# Mutations in a nanobody against ribosomal protein bL25

The target is large ribosomal subunit protein bL25 from Chloroflexota.

Target sequence: MDTLELKAEVRQTGKGHAKNLRKQGLVPVVMYGQGTDADLLQIDARSLTRVMDEAGTHQLVALKVGRKRPVMALAREIQRDSITRQYLHVDFFKVKMDEKVTASVPLEMVGEAPAVADLGGVLTQGLDQLEIECLPNDLVSSIEVNIENLKEFNDSITVADLAVPEAITILSDPSSMVVKIEAPRKEEELEAAEGEIEAGAEPEVITEARDEEE

Starting nanobody, numbered sequentially along the chain: EVQVVESGGGLVQPGGSLRLSCAASGFISSSSRTFFAWYRQAPGNQHERVAIIAYDGDASYPDSVKGRFTISRDNAKNTGYLQMNSLKSEDTAVYYCARIIIDFDELERYDYWGQGTQVTVSS

All structures and outcomes here come from computational prediction, with no binding measured.

## Trial 1: Y55->D + E108->S

In the binder's CDR2, Y55 rests against target Y32 and E77 and hydrogen-bonds to D91. In CDR3, E108 only grazes target T13, G14 and L40.

The pair is predicted to be deleterious, so the starting design remains the template, the best design so far. The variant cannot be placed reliably on the target. An aspartate near the acidic E77 and D91 may be repelled, though neither mutation is tested alone.

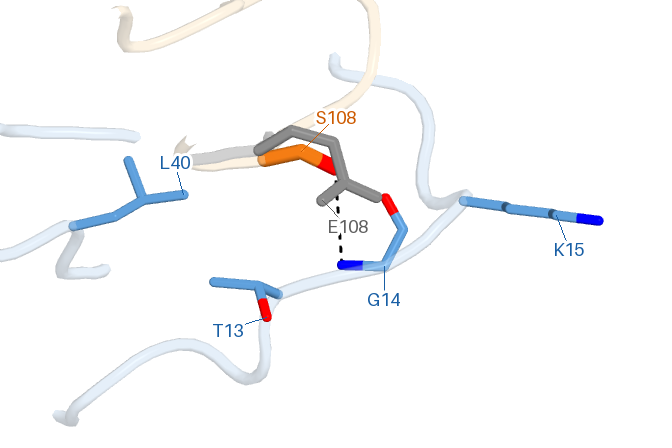
E108->S near target T13, G14, K15 and L40, with the old side chain gray, the new one orange and target residues blue. In every panel, a dashed line is a polar contact in that particular model; the text counts only contacts that most of the models share.

## Trial 2: D58->Q + L107->Q

Binder D58, in CDR2, touches target F93. CDR3 residue L107 nestles among target R11, G16, H17, A18, L21, P28 and L40.

Predicted affinity falls, and no dependable binding mode emerges. Polar glutamine probably suits the largely hydrophobic surroundings of L107 poorly, but losing the charge of D58 could also matter.

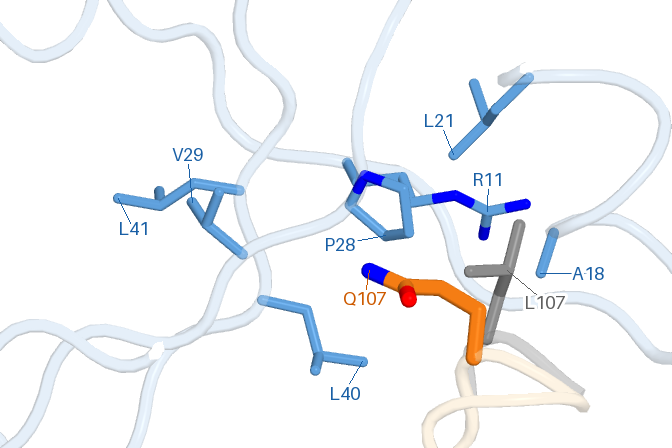
L107->Q among target R11, A18, L21, P28 and L40.

## Trial 3: A54->Y + Y55->R

These CDR2 neighbors both contact target Y32, and Y55 also reaches target E77 and D91.

The variant is superior by the score and becomes the template. Y54 lies against target Y32 and G33 and hydrogen-bonds to the backbone of G35 and T36, while R55 forms salt bridges with target E77 and D91. A positive charge plausibly suits this acidic patch, although the trial cannot divide the credit between the mutations.

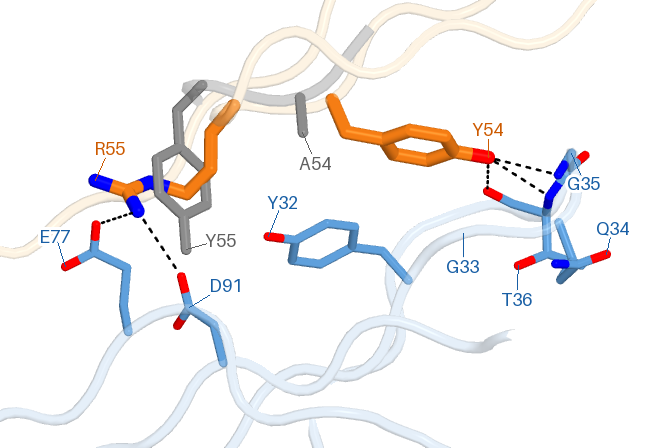
A54->Y + Y55->R with target Y32 through T36, E77 and D91.

## Trial 4: S60->A

In this template, CDR2 residue S60 brushes the target loop at Q34 and G35.

The mutation is predicted to be neutral and is not kept. A60 retains a faint contact with target G35, and the serine hydroxyl apparently contributes little.

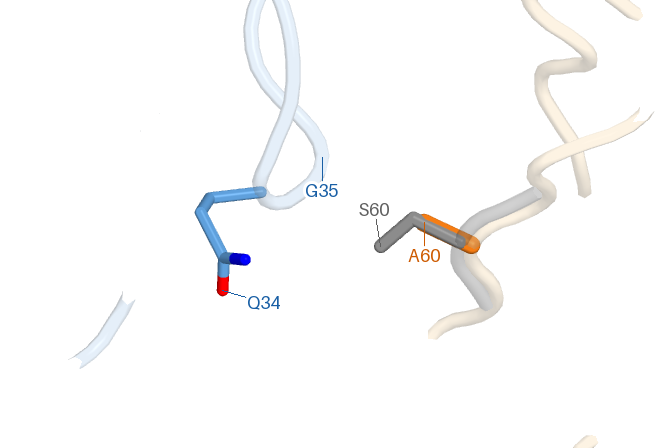
S60->A beside target Q34 and G35.

## Trial 5: D56->L

D56, in CDR2, makes a hydrogen bond to target Y32 and a salt bridge with R76.

The modelled interaction gets stronger, and L56 joins the template. Leucine lies along target strand residues R76 and E77. Binder R33 and F104 gain contacts with target Q79, while R55 loses its bridge to target D91. Removing a negative charge near E77 and covering the nonpolar stems of these long side chains may outweigh the lost polar bonds.

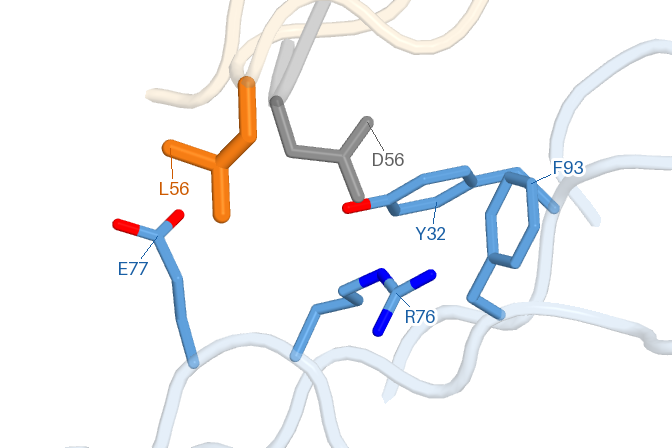
D56->L with target Y32, R76, E77 and F93.

## Trial 6: E106->Y

CDR3 residue E106 has only a marginal contact, with target G16.

Tyrosine here is expected to hurt. Its ring meets target H17, but binder L107 loses its own contact with that histidine, and binder R33 and F104 let go of target Q79. The bulky ring may win its contact by shifting the rest of the loop.

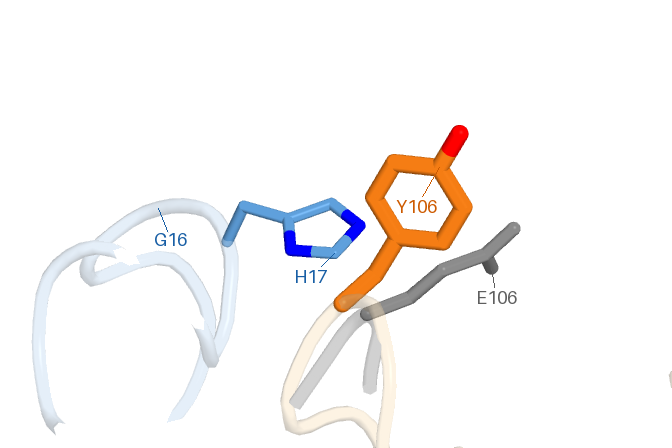
E106->Y next to target G16 and H17.

## Trial 7: L107->Y

Binder L107 now sits against target H17, A18, L21 and P28, with a main-chain hydrogen bond to G14.

This variant is inferior to the template by the score. Y107 keeps target P28 but otherwise turns to R11, V29, L40 and L41, hydrogen-bonding to the backbone of V29 and L41. Binder D105 also parts from target H17. Tyrosine is probably too large for the leucine's niche, and its new bonds do not seem to compensate.

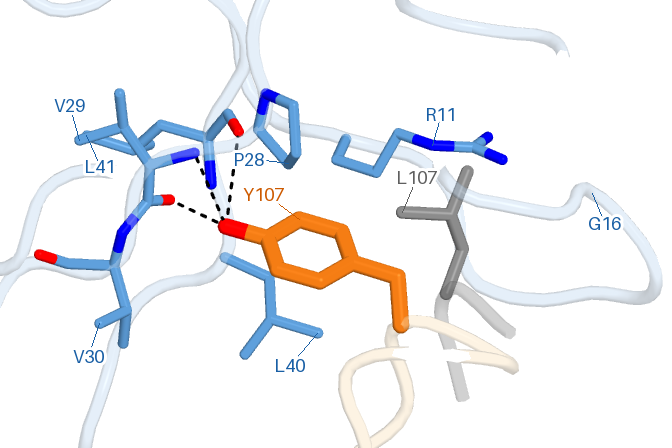
L107->Y among target R11, P28, V29, L40 and L41.

## Trial 8: D105->F + E106->S

In CDR3, D105 touches target H17, shares a backbone hydrogen bond with helix residue A18 and forms a salt bridge with R22. E106 skims target G16.

Predicted affinity falls sharply. F105 scarcely reaches target A18, and S106 makes only glancing contacts with target G14, G16 and H17. A large ring at 105 may pull the loop off the helix, though the serine could share the blame.

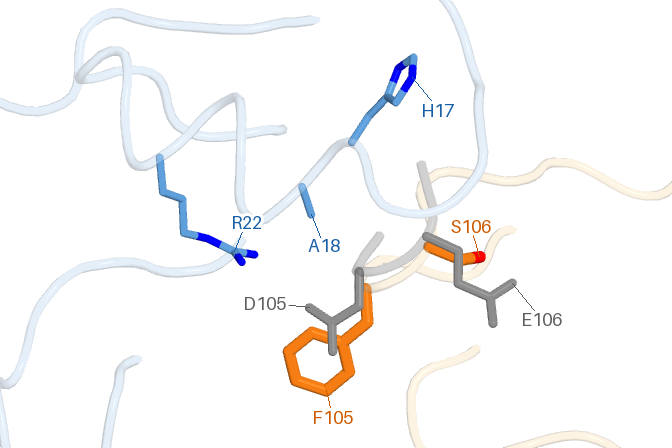
D105->F + E106->S with target H17, A18 and R22.

## Trial 9: F35->P + L107->V

F35, in CDR1, presses against target Y32 and A38, while L107 occupies the niche formed by target H17, A18, L21 and P28.

Together the mutations are predicted to be strongly deleterious, and the binder's placement is too uncertain to read contacts. Proline removes an aromatic ring and constrains the backbone, and valine has less reach than leucine. Either could undermine the nonpolar packing.

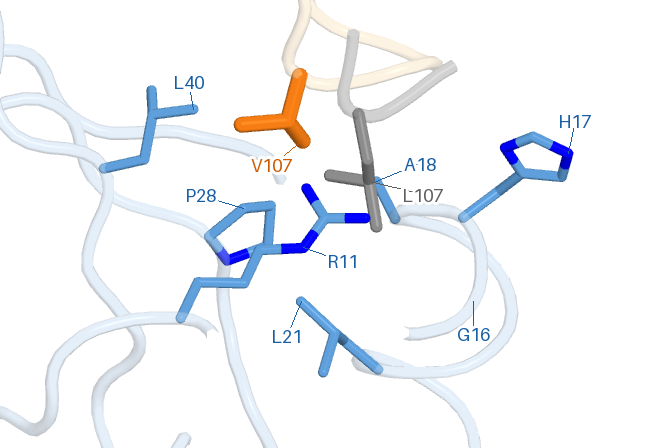
L107->V among target H17, A18, L21, P28 and L40.

## Trial 10: D105->S + E108->T

Binder D105 engages target H17, A18 and R22, and E108 now hydrogen-bonds to the backbone of target G14.

The modelled interaction gets weaker. The hydrogen bonds to A18 and G14 survive, but S105 lacks the contacts with H17 and R22, and binder R33 and F104 release target Q79. Serine may be too short to rest against the histidine, but its effect cannot be separated from that of T108.

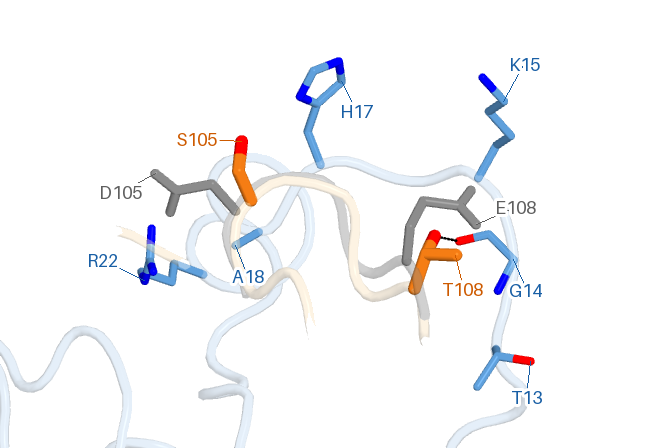
D105->S + E108->T with target G14, H17, A18 and R22.

## Trial 11: F35->G + R109->H

Binder F35 contacts target Y32 and A38, and CDR3 residue R109 forms a salt bridge with D37 in the same target loop.

By the score, the result is far inferior. G35 has no lasting contact, H109 only grazes target L40, and binder Y54 loses its hold on target G33 and T36. The large penalty probably comes from loosening one target loop at several points at once.

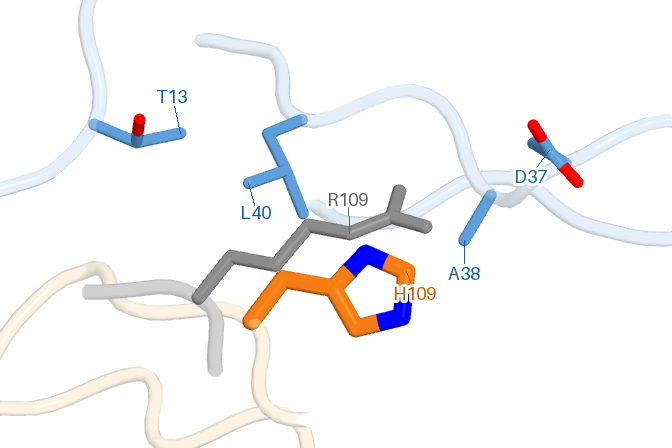
R109->H near target T13, D37, A38 and L40.

## Trial 12: S60->A + D105->N

In the current template, S60 hydrogen-bonds to the backbone of target G35. D105 has its contacts with target H17, A18 and R22.

Predicted affinity rises, and both mutations enter the template. A60 only brushes target Q34 and G35. N105 keeps the H17 contact and the A18 backbone bond without the R22 salt bridge, suggesting that shape matters more than charge here. The neutral result for S60->A points toward asparagine as the cause, but it came from an earlier template. The contacts do not explain the gain.

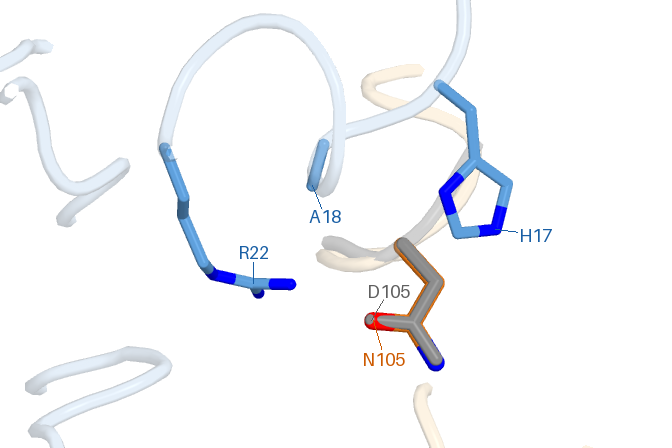
D105->N beside target H17, A18 and R22.

## Trial 13: Y54->L

Binder Y54 lies on target Y32 and G33 and hydrogen-bonds to the backbone of G33, G35 and T36.

Leucine is expected to hurt badly. L54 keeps target Y32, drops the hydrogen bonds and now meets target R76 and F93. Both are partners of binder D58, so the branched side chain may be crowding a neighboring part of the interface.

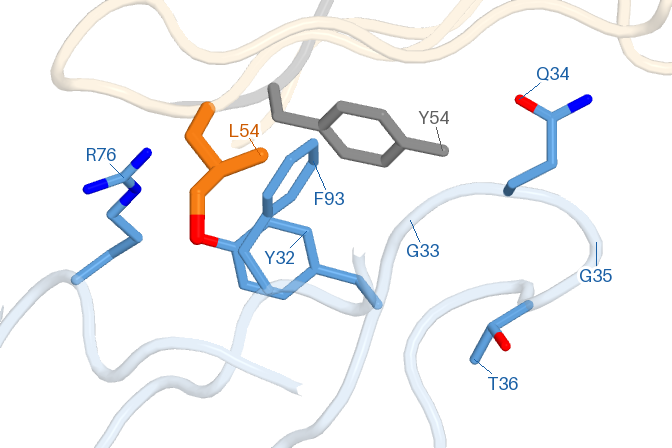
Y54->L with target Y32 through T36, R76 and F93.

## Trial 14: Y54->A

The same binder tyrosine, with its contacts along the target loop from Y32 to T36, reverts to the starting alanine.

Predicted affinity is about unchanged, and the template keeps Y54. A54 touches only target Y32, while binder framework residues Y39 and R49 gain hydrogen bonds to target D37 and T36, respectively. Alanine gives up the same hydrogen bonds as leucine, so leucine's penalty more likely reflects an awkward fit. The result also hints that R55 drove the gain in trial 3.

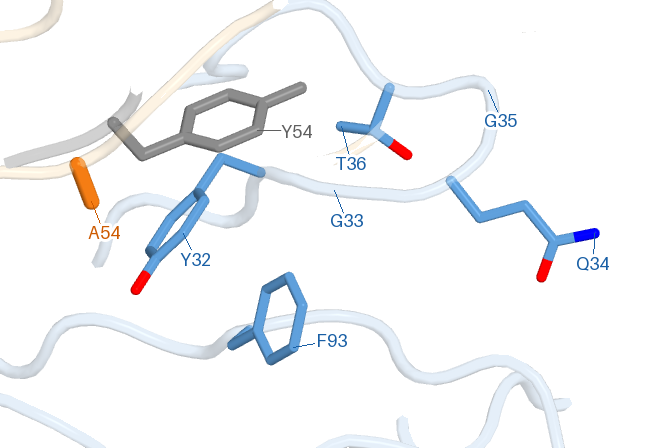
Y54->A with target Y32 through T36 and F93.

## Trial 15: L56->S + D58->E

Binder L56 lies along target R76 and E77. D58 now forms a salt bridge with target R76 as well as touching F93.

The combination is predicted to be deleterious. S56 makes no stable contact, and E58 keeps F93 but misses the bridge despite its charge. Lost packing, an acid too long to pair well, or both could be responsible.

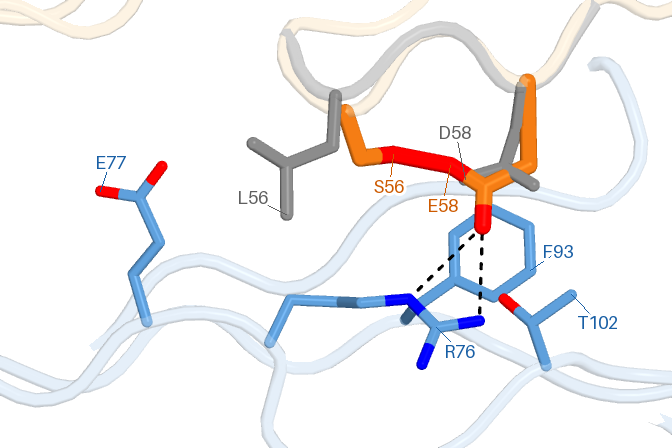
L56->S + D58->E near target R76, E77 and F93.

## Trial 16: F104->Q + R109->N

In CDR3, F104 rests on target strand residues Q79 and H89, and R109 pairs with target D37.

With both replaced, the modelled interaction weakens. Q104 keeps target H89 and adds a hydrogen bond to D91, while N109 hardly reaches target L40. Binder R49 takes over the bridge to D37, but the new bonds apparently cannot make up for the ring, the arginine or both.

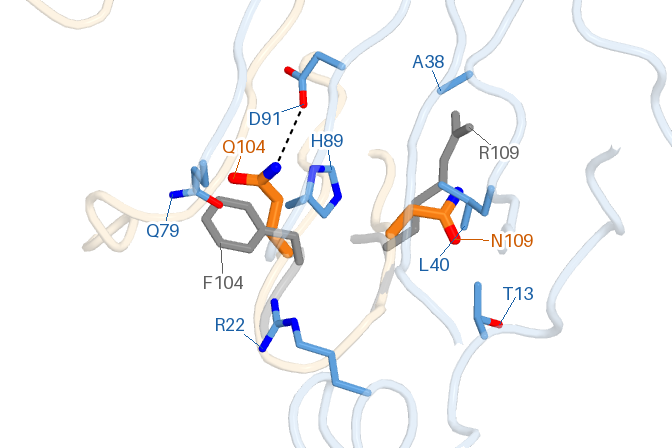
F104->Q + R109->N with target L40, Q79, H89 and D91.

## Trial 17: D58->L

Binder D58, which pairs with target R76 and touches F93, is now mutated alone.

Predicted affinity falls steeply. L58 still meets F93 but cannot form the salt bridge. Contacts shift elsewhere too, with binder L56, I102 and F104 leaving target E77, L40 and Q79, respectively. The likely cost is a hydrophobic group where R76 had a charged partner.

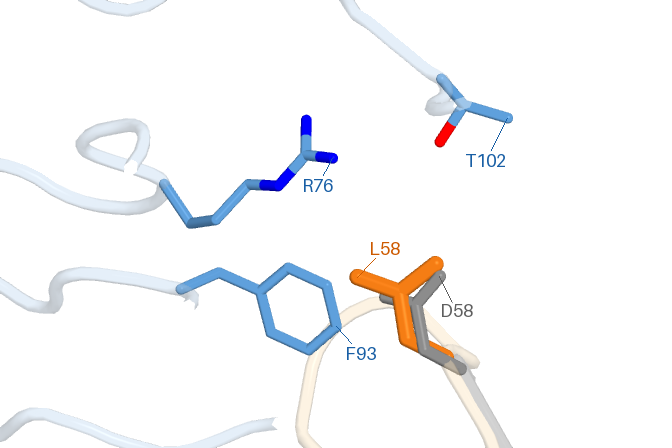
D58->L near target R76, F93 and T102.

## Trial 18: D58->T

The same binder aspartate, in contact with target R76 and F93, becomes a small, uncharged polar residue.

This mutation is expected to hurt. T58 retains F93 and loses the bridge, with no other contact changes. That supports the inference that pairing with R76 is what makes aspartate valuable here.

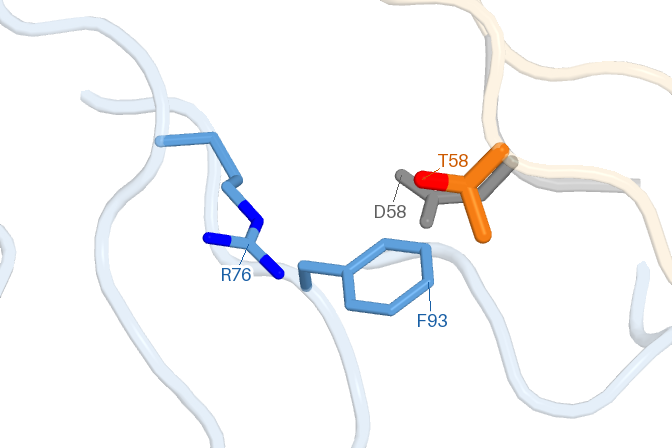
D58->T beside target R76 and F93.

## The final design: A54->Y + Y55->R + D56->L + S60->A + D105->N

The template from trial 12 is the best overall. It is far superior to the start by the score, and its interface is predicted with moderate confidence.

Final sequence: EVQVVESGGGLVQPGGSLRLSCAASGFISSSSRTFFAWYRQAPGNQHERVAIIYRLGDAAYPDSVKGRFTISRDNAKNTGYLQMNSLKSEDTAVYYCARIIIDFNELERYDYWGQGTQVTVSS

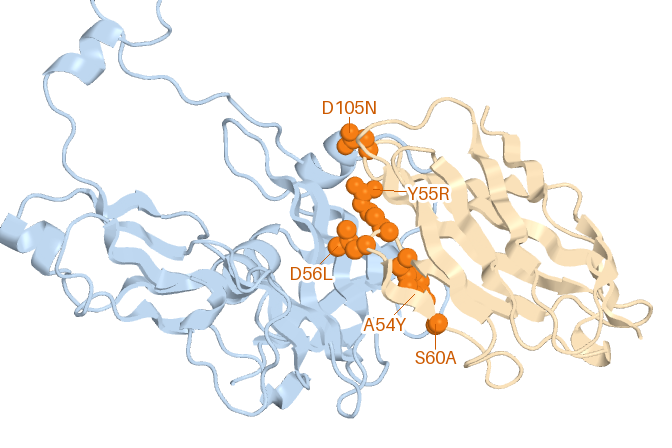
The final complex, with the target pale blue, the binder pale orange and side chains that differ from the start as orange spheres.

## What this target wants from a binder

In CDR2, the predictions favor arginine at 55 facing target E77, leucine at 56 along target R76 and E77, and aspartate at 58 paired with R76. Binder position 54 accepts tyrosine or alanine, and position 60 appears not to need a hydroxyl.

In CDR3, they favor asparagine at 105 against target H17 and A18, and leucine at 107 in the niche by target L21 and P28. They also support keeping aromatic F35 on target Y32 and A38, aromatic F104 on target Q79 and H89, and positive R109 at target D37, although these were mutated only in pairs.

The predictions argue against leucine at binder position 54, an uncharged residue at 58, and tyrosine at 106 or 107. Paired mutations also cast doubt on an acid at 55, phenylalanine or serine at 105, and a polar or shorter side chain at 107.